# Editing an antibody against a viral KTSC domain-containing protein

Target, a viral KTSC domain-containing protein or one domain of it: MNKQEILNEFRKKQYFAFSFQKADGSVRYALGTNDNEYISKYWNPSKEGGYEEPEDVVRYFDVDANAWRSFRVDRFISMEPY

Starting antibody Fv: VH: QVQLTESGPGLVAPSQSLSITCTVSGFSSTFYDDHWVRQPPGKGLEWLVVIHSNGQTNYNSALKSRLSISKDNSKSQVFLKMNSLQTDDTAMYYCARDIFLRYWGQGTTLTVSS VL: DIELTQSPATLSVTPGDSVSLSCRASQSVGFRLHWYQQKSHESPRLLIKYRDVLMSGIPSRFSGSGSGTDFTLSINSVETEDFGMYFCQQIKTLPGTFGGGTKLEIK

Predicted starting complex, target first:
């Protein structure tokens, strides 16, 4: 699955569950969100002007960490269907 | 409609090996995890192993030396092998799919008896 | 490995009663705790994911709460179809683990 395909799947739901392989080889089971009202409680976009996301990385807002997290496109494993 | 169906030997003697197969139909995603879970008669659920969509595996640490999981994507099949069976391995064996084990098979009974 | 302890082991109730089932983890799982129902002679069914998100088709009388190490499954006004086994599960870290279960039975 390429980056655009992953992003398209994530945008299908306001909350999305998936898994990926971390740099240490372990599997992370993650819950991400696109809910701007939720995200604004923990992050202020006006402080991060000029951010550019690398092409081989997906950035998502992690509900466990209440912070932005990222993973490499080639380490994506699985996602909740639906 | 997603269906998982386990098939296995039913009755096996102690010290022999178990091979059971999970056949999956009706699932359209290619990004899924497959799990094996067992349940001894009248007891709770014990998670055994997962095989991830990328082929990586993770095993129940207490059983790791006796377990092996593999899959054949062209046949939509997942395989569990367990060595050195003892009578306390008698249980219902389930396969399950998805991150949250949303889809379950009906199970296959294994009896380990002389 | 993360150990999950469910209590009570058995809960005897009359239909119409409201009940709470407990699951305690040996270390924090945040809110990554899931609940399954298993009726007699059936496979487990996922009821609730991530502590409090009801799966599609699950009646609203079921709810989940808690965080960290202490979690509760609540059933408001138990119906006869609700009798059976209830298991909690964590899959924050592998291996995934299940609790020992609570049997909900008719009084």
């Amino acid at each position: 699955m390429n980056k655009q395909e992953i992003l398209n799947e994530f945008r299908k739901k306001q909350y999305f569950a998936f898994s990926f392989q971390k740099a240490d080889g372990s599997v992370r089971y993650a819950l991400g969100t696109n809910d701007n009202e939720y995200i604004s409680k923990y992050w202020n976009p006006s402080k991060e002007g000029g951010y550019e996301e690398p092409e081989d990385v997906v950035r998502y807002f992690d509900v466990d960490a209440n912070a932005w997290r990222s993973f490499r496109v080639d380490r994506f494993i699985s996602m909740e269907p639906y | 409609q997603v269906q998982l169906t386990e098939s296995g030997p039913g009755l096996v003697a102690p010290s022999q090996s178990l091979s059971i197969t999970c056949t999956v139909s009706g699932f359209s995603s290619t990004f899924y995890d497959d799990h094996w879970v067992r349940q001894p008669p009248g007891k709770g659920l014990e998670w055994l192993v997962v095989i991830h969509s990328n082929g990586q595996t993770n095993y129940n640490s207490a059983l790791k030396s006796r377990l092996s999981i593999s899959k054949d994507n062209s046949k939509s099949q997942v395989f569990l092998k367990m060595n050195s069976l003892q009578t306390d391995d008698t249980a219902m064996y389930y396969c399950a799919r998805d991150i949250f084990l949303r889809y379950w098979g009906q199970g296959t009974t294994l009896t380990v008896s002389s | 490995d993360i150990e999950l302890t469910q209590s009570p082991a058995t809960l005897s109730v009359t239909p119409g009663d409201s009940v709470s089932l407990s699951c305690r983890a040996s270390q924090s799982v945040g809110f990554r705790l899931h609940w399954y129902q298993q009726k007699s002679h059936e496979s487990p069914r996922l009821l609730i994911k991530y502590r409090d998100v009801l799966m599609s088709g699950i009646p609203s009388r079921f709810s989940g709460s808690g965080s960290g190490t202490d979690f509760t499954l609540s059933i408001n006004s138990v119906e006869t179809e609700d009798f059976g086994m209830y298991f909690c599960q964590q899959i924050k870290t592998l291996p995934g683990t299940f609790g020992g279960g609570t049997k909900l039975e008719i009084k």

The antibody's heavy domain (VH) sits against target strand residues around Tyr29 and Ser78, while its light domain (VL) reaches Leu31, loop residues Val63 and Asp64, and Glu80. All structures and binding outcomes here are computed, and none is measured.

Numbering is sequential along each chain. Antibody residues always carry VH or VL, and unprefixed residues are the target's. Each mutant is made from, and compared with, the best design so far, called the reference.

## Mutant 1

I'm curious: does VL Phe31Ile leave the target bound more firmly? Yes, more firmly, the model predicts. In CDR-L1, isoleucine keeps the ring's packing on Leu31 and Val63, and adds packing and a backbone hydrogen bond with Asp64. A compact, branched side chain may let the loop settle closer. This mutant becomes the reference.

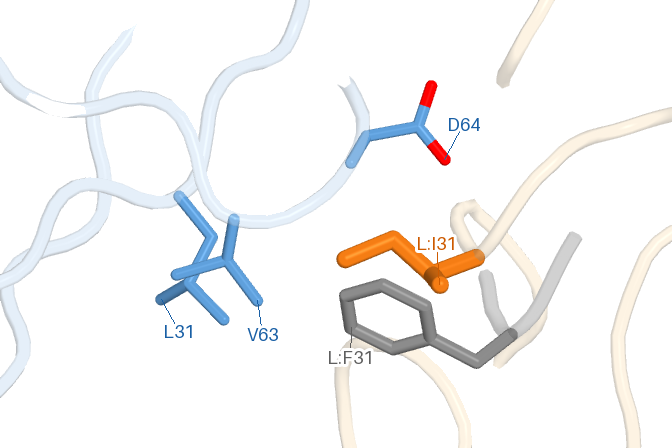
VL Phe31Ile beside Leu31, Val63 and Asp64, with the old side chain gray, the new one orange and target residues blue. Throughout, dashed lines are the polar contacts of just the one model drawn; some don't hold up in repeat predictions, and the text doesn't count them.

## Mutant 2

Is binding lost with VL Ile31His? Yes, predicted binding declines. Histidine keeps the backbone hydrogen bond to Asp64 but stops packing on it, Leu31 and Val63. A polar ring seems a poor match for this largely hydrophobic patch, so isoleucine stays.

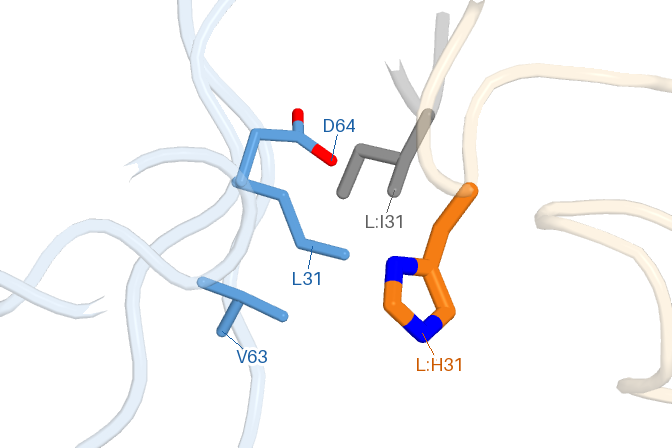
VL Ile31His with Leu31, Val63 and Asp64.

## Mutant 3

Would VH Asp33Glu, VL Ile31Tyr and VL Ile91Val together help or hurt the interaction? Hurt, and badly, by prediction. In the reference, VH Asp33 hydrogen-bonds to Ser78, VL Ile31 covers the Leu31 patch and VL Ile91 rests on Tyr29. The mutant cannot be placed reliably on the target, so its contacts offer no explanation. The reference stands.

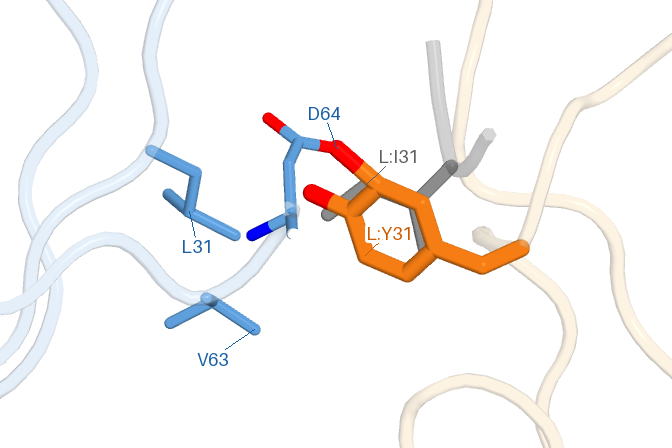
VL Ile31Tyr near Leu31, Val63 and Asp64.

## Mutant 4

Is combining VH Phe27Leu, VH Asn54Pro and VH Asp98Lys deleterious to binding? Yes, it is predicted to be severely deleterious. The lysine gains a salt bridge to Glu80 and the proline packs on Ile77, but the leucine loses the ring's contact with Pro81. Hydrogen bonds to the backbone of Ile77 and Met79 also vanish, which may outweigh the new charge pair. None of these edits is kept.

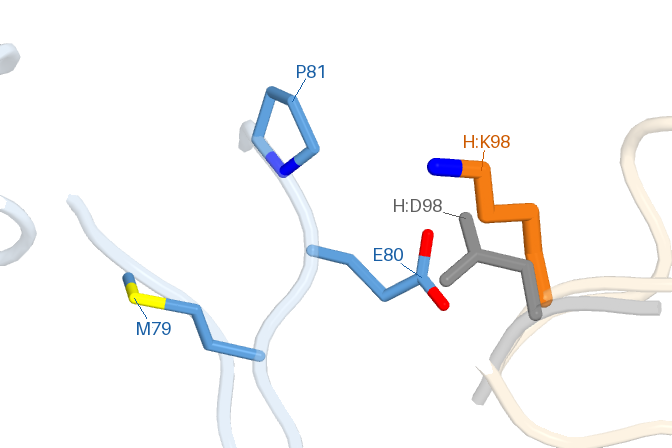
VH Asp98Lys with Met79, Glu80 and Pro81.

## Mutant 5

Would you expect VL Lys49Glu to help the antibody engage the target? No, it should greatly hinder engagement, and the model finds no dependable pose. This framework lysine packs on Glu80 and forms a salt bridge with it. Reversing the charge probably turns attraction into repulsion. Lysine stays.

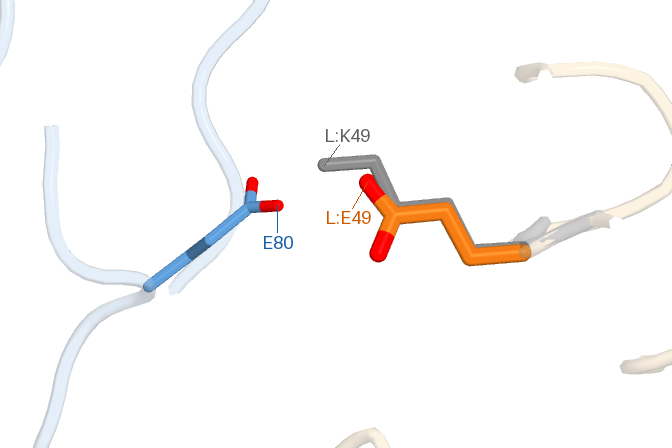
VL Lys49Glu, laid onto the reference's pose, near Glu80.

## Mutant 6

What happens to binding with VH Phe31Tyr, VH Gln56Leu and VL Arg32Phe? It is predicted to improve. VL Phe32 trades a salt bridge with Asp64 and a hydrogen bond to Tyr29's backbone for packing on Tyr29, Ala30 and Asp64. It also removes a positive charge near Arg28. VH Leu56 packs on Gln21, giving up hydrogen bonds to Gln21 and Gly25, while VH Tyr31 adds one to Met1's backbone.

Nonpolar packing may serve this face better than the polar bonds it replaces, though no edit can be credited alone. All three enter the reference.

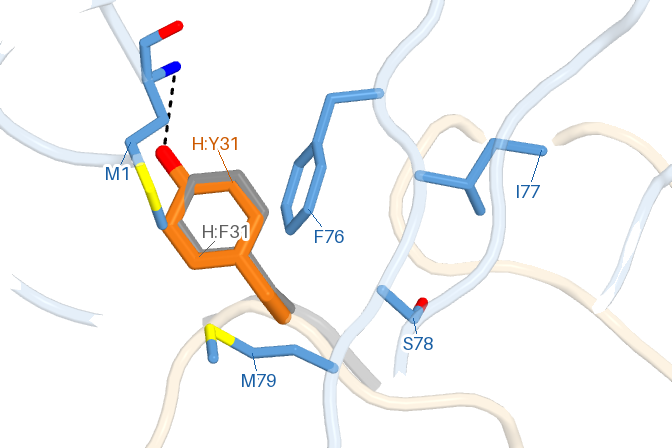
VH Phe31Tyr with Met1, Phe76, Ile77, Ser78 and Met79.

## Mutant 7

I'd appreciate your view: does VH Asp33Glu alone hold the target more firmly? No, about as firmly, the model says. The longer CDR-H1 acid leaves Ser78 to hydrogen-bond and pack with Tyr29, apparently an even trade. This suggests the edit was not the sole trouble in mutant 3. Aspartate stays.

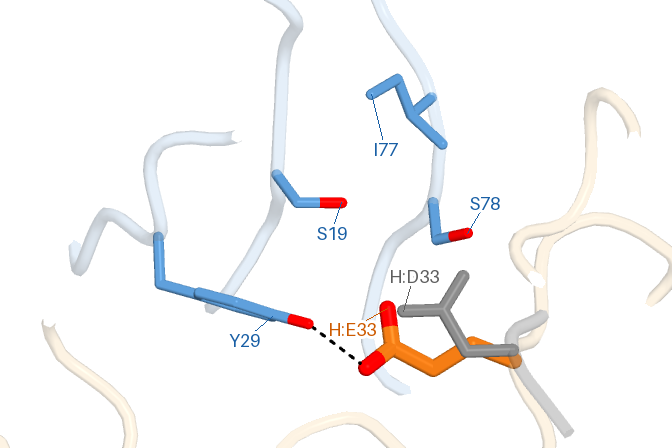
VH Asp33Glu among Ser19, Tyr29, Ile77 and Ser78.

## Mutant 8

Is binding lost with VH Tyr32Phe, VH Leu56Lys and VH Tyr103Lys? Yes, predicted binding declines sharply. In the reference, VH Tyr32 makes a backbone hydrogen bond with Ser78, VH Leu56 packs on Gln21 and VH Tyr103 has no lasting target contact. With no credible pose for the mutant, the cause is unresolved. The edits are dropped.

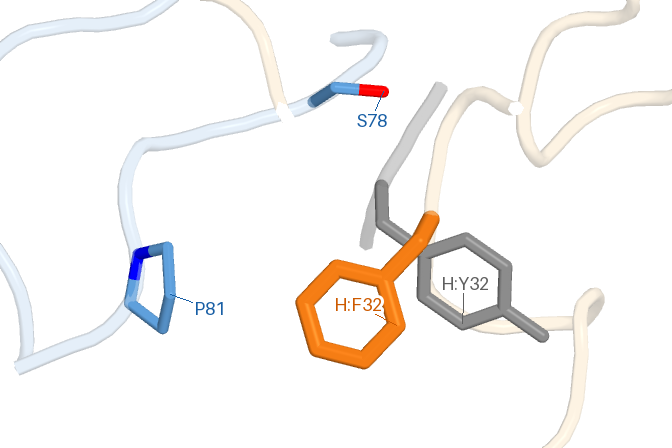
VH Tyr32Phe, laid onto the reference's pose, near Ser78 and Pro81.

## Mutant 9

Would VH Asp98Ser with VL Leu94Phe help or hurt? Help, according to the prediction. In CDR-H3, an acid that only grazed Glu80 becomes a serine that hydrogen-bonds to it. In CDR-L3, phenylalanine presents a broader surface to the same partners, Val27 and Tyr29. VH Tyr32 now packs on Glu80 and Pro81, while VH Tyr31 leaves Met1 and VH Phe27 leaves Pro81. Charge relief and fuller packing could both contribute, and the pair joins the reference.

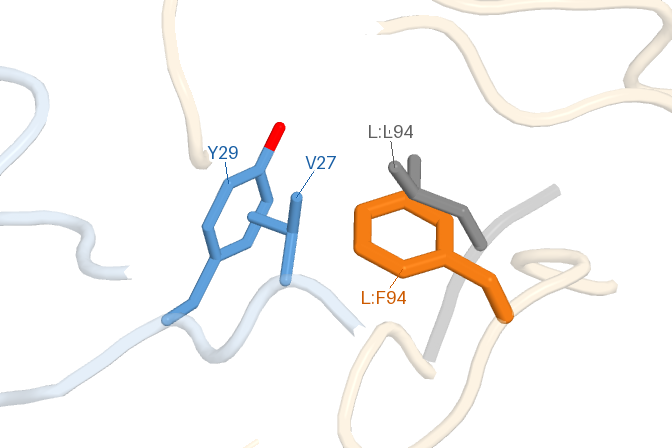
VL Leu94Phe against Val27 and Tyr29.

## Mutant 10

Is VH Asp33Thr with VH Ser53Asn deleterious? No, the pair is predicted to be neutral. Threonine lets go of Tyr29 but removes a like charge near Glu80 and adds a hydrogen bond to it. Asparagine packs on Ser78, where serine made a hydrogen bond. VH His52 gains a bond to Tyr29 as VH Ser98 loses its bond to Glu80. These exchanges seem to cancel, and the reference is unchanged.

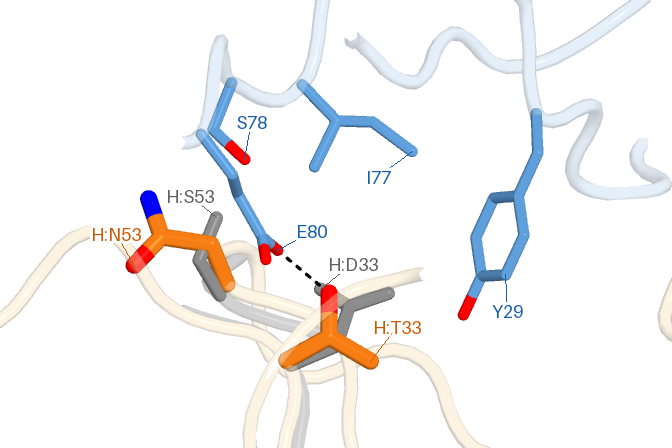
VH Asp33Thr and VH Ser53Asn with Tyr29, Ile77, Ser78 and Glu80.

## Mutant 11

Would you expect VH Leu56Phe, VL Phe32Leu and VL Lys92His to aid engagement? No, the model expects them to hinder it. VH Phe56 keeps Gln21 but loses Val27, VL Leu32 keeps Asp64 but loses Tyr29 and Ala30, and VL His92 gives up the lysine's salt bridge to Asp64. Any of these losses could matter, and no edit is retained.

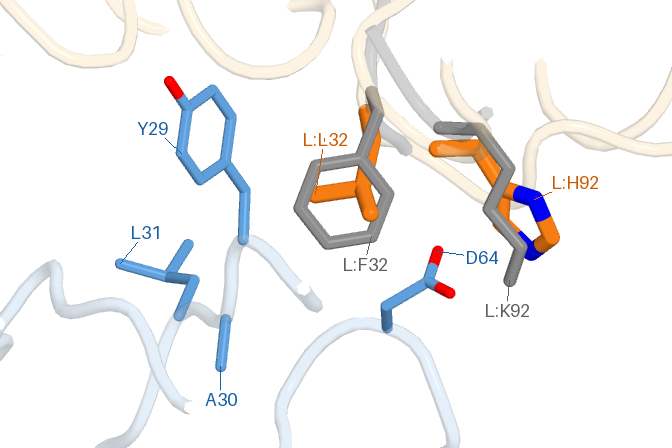
VL Phe32Leu and VL Lys92His with Tyr29, Ala30, Leu31 and Asp64.

## Mutant 12

What happens if we go with VH Asp33Ser, VH Asn54Thr and VL Tyr50Leu? Predicted binding gets much weaker. The serine only brushes Ser78, losing the aspartate's hydrogen bonds with Tyr29 and Glu80. The threonine still packs on Ile77, and the leucine on Leu31 and Tyr82. VH Tyr32 also leaves Glu80 and Pro81, so a loosened CDR-H1 is a plausible but unproven cause. The reference holds.

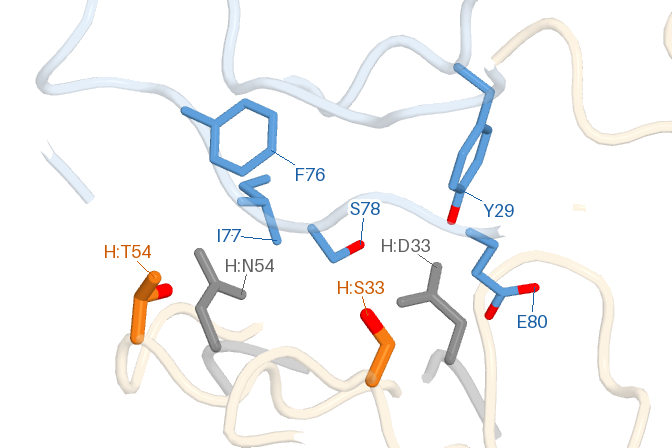
VH Asp33Ser and VH Asn54Thr with Tyr29, Phe76, Ile77, Ser78 and Glu80.

## Mutant 13

I wonder, do VL Gly30Glu and VL Tyr50His leave the target more firmly bound? No, less firmly in the model. Histidine keeps the packing on Leu31 and Tyr82 and adds a hydrogen bond to Tyr82. Glutamate, however, presses a negative charge against Asp64, which glycine hardly reached. Repulsion may explain the decline, though the smaller CDR-L2 ring could share the blame. Neither edit is kept.

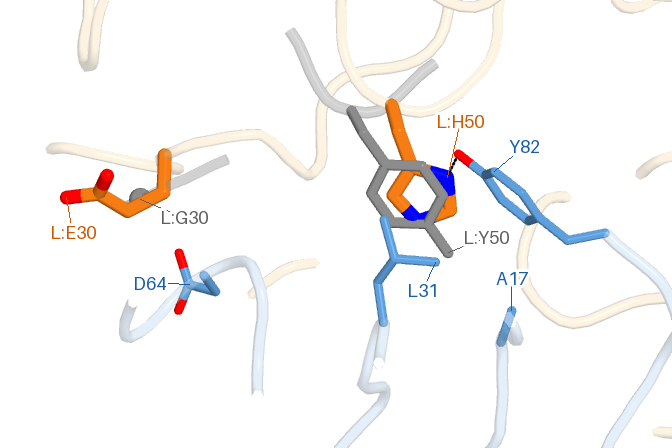
VL Tyr50His and VL Gly30Glu with Ala17, Leu31, Asp64 and Tyr82.

## Mutant 14

Is binding lost with VH Tyr31Phe? No, it is predicted to be preserved. Either ring only skims Ser78, Met79 and Glu80, so the hydroxyl added in mutant 6 appears dispensable in this reference. Tyrosine stays.

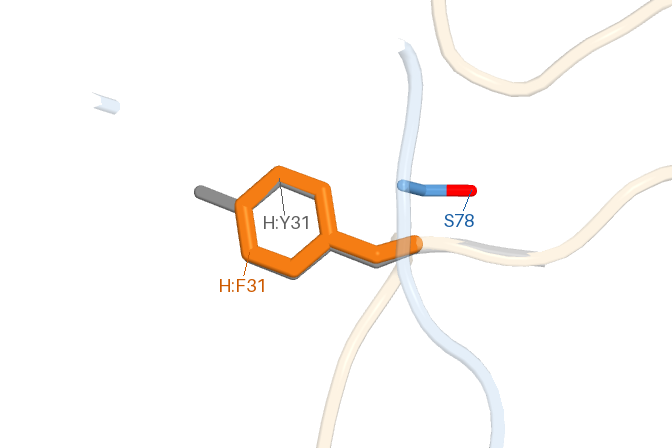
VH Tyr31Phe near Ser78.

## Mutant 15

Would VL Ile31Tyr alone help or hurt? Hurt, the model predicts. Tyrosine keeps Val63 and the backbone hydrogen bond to Asp64, but no longer packs on Leu31 or Asp64. Phenylalanine, histidine and tyrosine all trail isoleucine here, suggesting that flat rings fit this patch less well. Isoleucine remains.

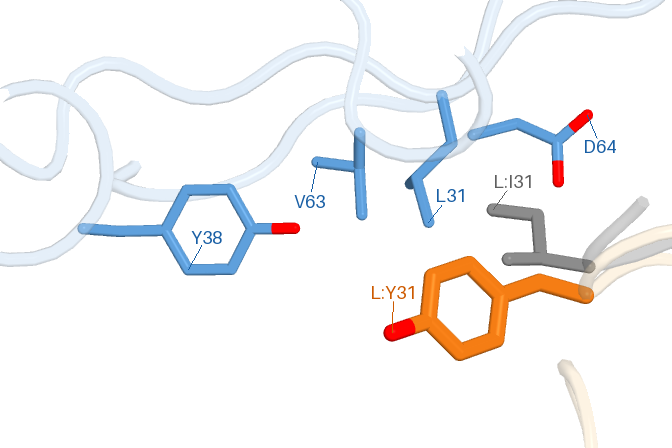
VL Ile31Tyr with Leu31, Tyr38, Val63 and Asp64.

## Mutant 16

Is combining VH Tyr31Glu, VH Phe100Gly and VL Tyr50His deleterious? Yes, strongly so by prediction. The glutamate, like the tyrosine, makes only glancing contact. Tyr82, though, loses both rings that packed on it: VH Gly100 has no side chain, and VL His50 now touches only Leu31. Uncovering Tyr82 may be costly, and glycine could also make CDR-H3 more flexible. The mutant is set aside.

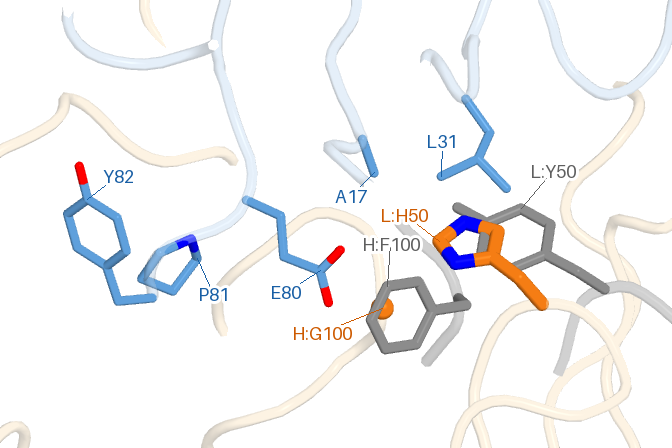
VL Tyr50His and VH Phe100Gly with Ala17, Leu31, Glu80, Pro81 and Tyr82.

## Mutant 17

Would you expect VH Asp33Tyr to help engagement? No, it is predicted to hinder it. Tyrosine hydrogen-bonds to Ser19 and Ser78 and packs on Ser19, Tyr29 and Glu80, but loses the aspartate's hydrogen bonds with Tyr29 and Glu80. VH Tyr32 comes off Glu80 and Pro81, and VH Phe100 off Tyr82. The bulky ring may gain its contacts at its neighbors' expense. Aspartate is retained.

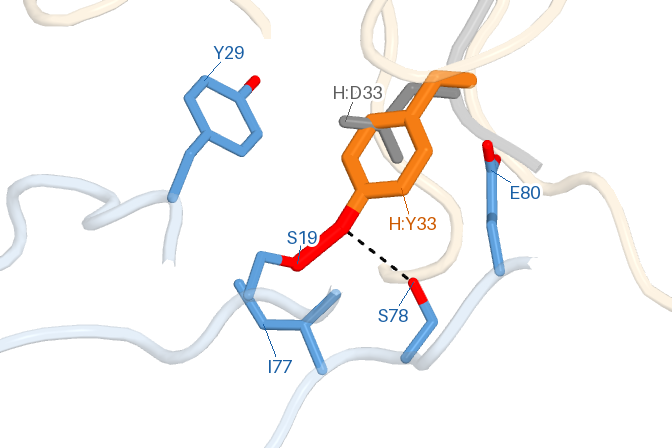
VH Asp33Tyr among Ser19, Tyr29, Ile77, Ser78 and Glu80.

## Mutant 18

What happens to binding with VH Ile99Leu and VH Phe100Tyr? Nothing much, as modelled. Leucine keeps the contacts with Phe18, Tyr29 and Glu80 and adds Ala17. Tyrosine swaps packing on Tyr82 for a hydrogen bond to Pro81's backbone. These conservative CDR-H3 edits seem to balance, and the reference stays.

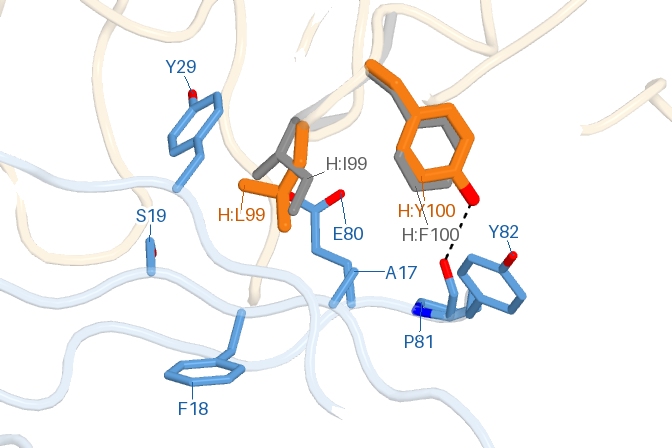
VH Ile99Leu and VH Phe100Tyr with Ala17, Phe18, Ser19, Tyr29, Glu80, Pro81 and Tyr82.

## What this target wants

The best design is mutant 9, which has a confidently modelled interface and is predicted to bind far better than the start. It carries VH Phe31Tyr, VH Gln56Leu, VH Asp98Ser, VL Phe31Ile, VL Arg32Phe and VL Leu94Phe.

Its sequence: VH: QVQLTESGPGLVAPSQSLSITCTVSGFSSTYYDDHWVRQPPGKGLEWLVVIHSNGLTNYNSALKSRLSISKDNSKSQVFLKMNSLQTDDTAMYYCARSIFLRYWGQGTTLTVSS VL: DIELTQSPATLSVTPGDSVSLSCRASQSVGIFLHWYQQKSHESPRLLIKYRDVLMSGIPSRFSGSGSGTDFTLSINSVETEDFGMYFCQQIKTFPGTFGGGTKLEIK

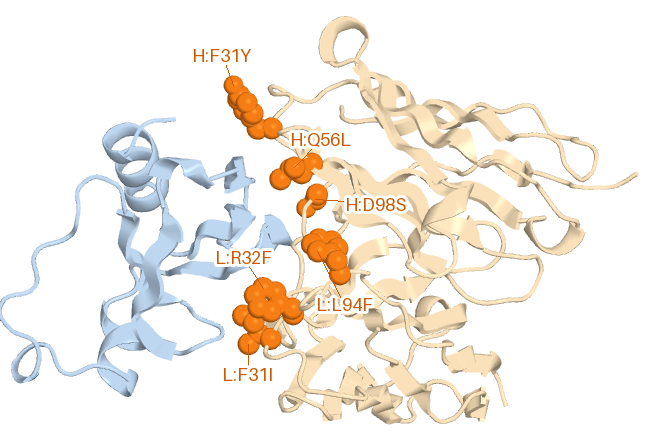
The final complex, with the target pale blue, the antibody pale orange and side chains that differ from the start as orange spheres.

The predictions favor hydrophobic and aromatic cover around Tyr29, supplied by VH His52, VH Ile99, VL Phe32, VL Ile91 and VL Phe94, with VH Leu56 over Gln21 and Val27. They favor branched VL Ile31 on Leu31 and Val63, and designs with rings at VH 100 and VL 50 against Tyr82. Many of these positions change only in groups or not at all, so their individual worth is uncertain.

Near the target's acids, the favored design uses neutral or positive partners: VH Ser98 for Glu80, VL Lys92 for Asp64, and VL Lys49, which ends up against Tyr82. VH 33 tolerates an acid despite nearby Glu80, or threonine when paired with VH Asn53. VH 31 takes phenylalanine or tyrosine equally well.

The predictions argue against rings at VL 31, tyrosine at VH 33, glutamate at VL 49 and, less certainly, an acid at VL 30 or glycine at VH 100. They also caution against chasing a new salt bridge or hydrogen bond at the cost of the surrounding fit.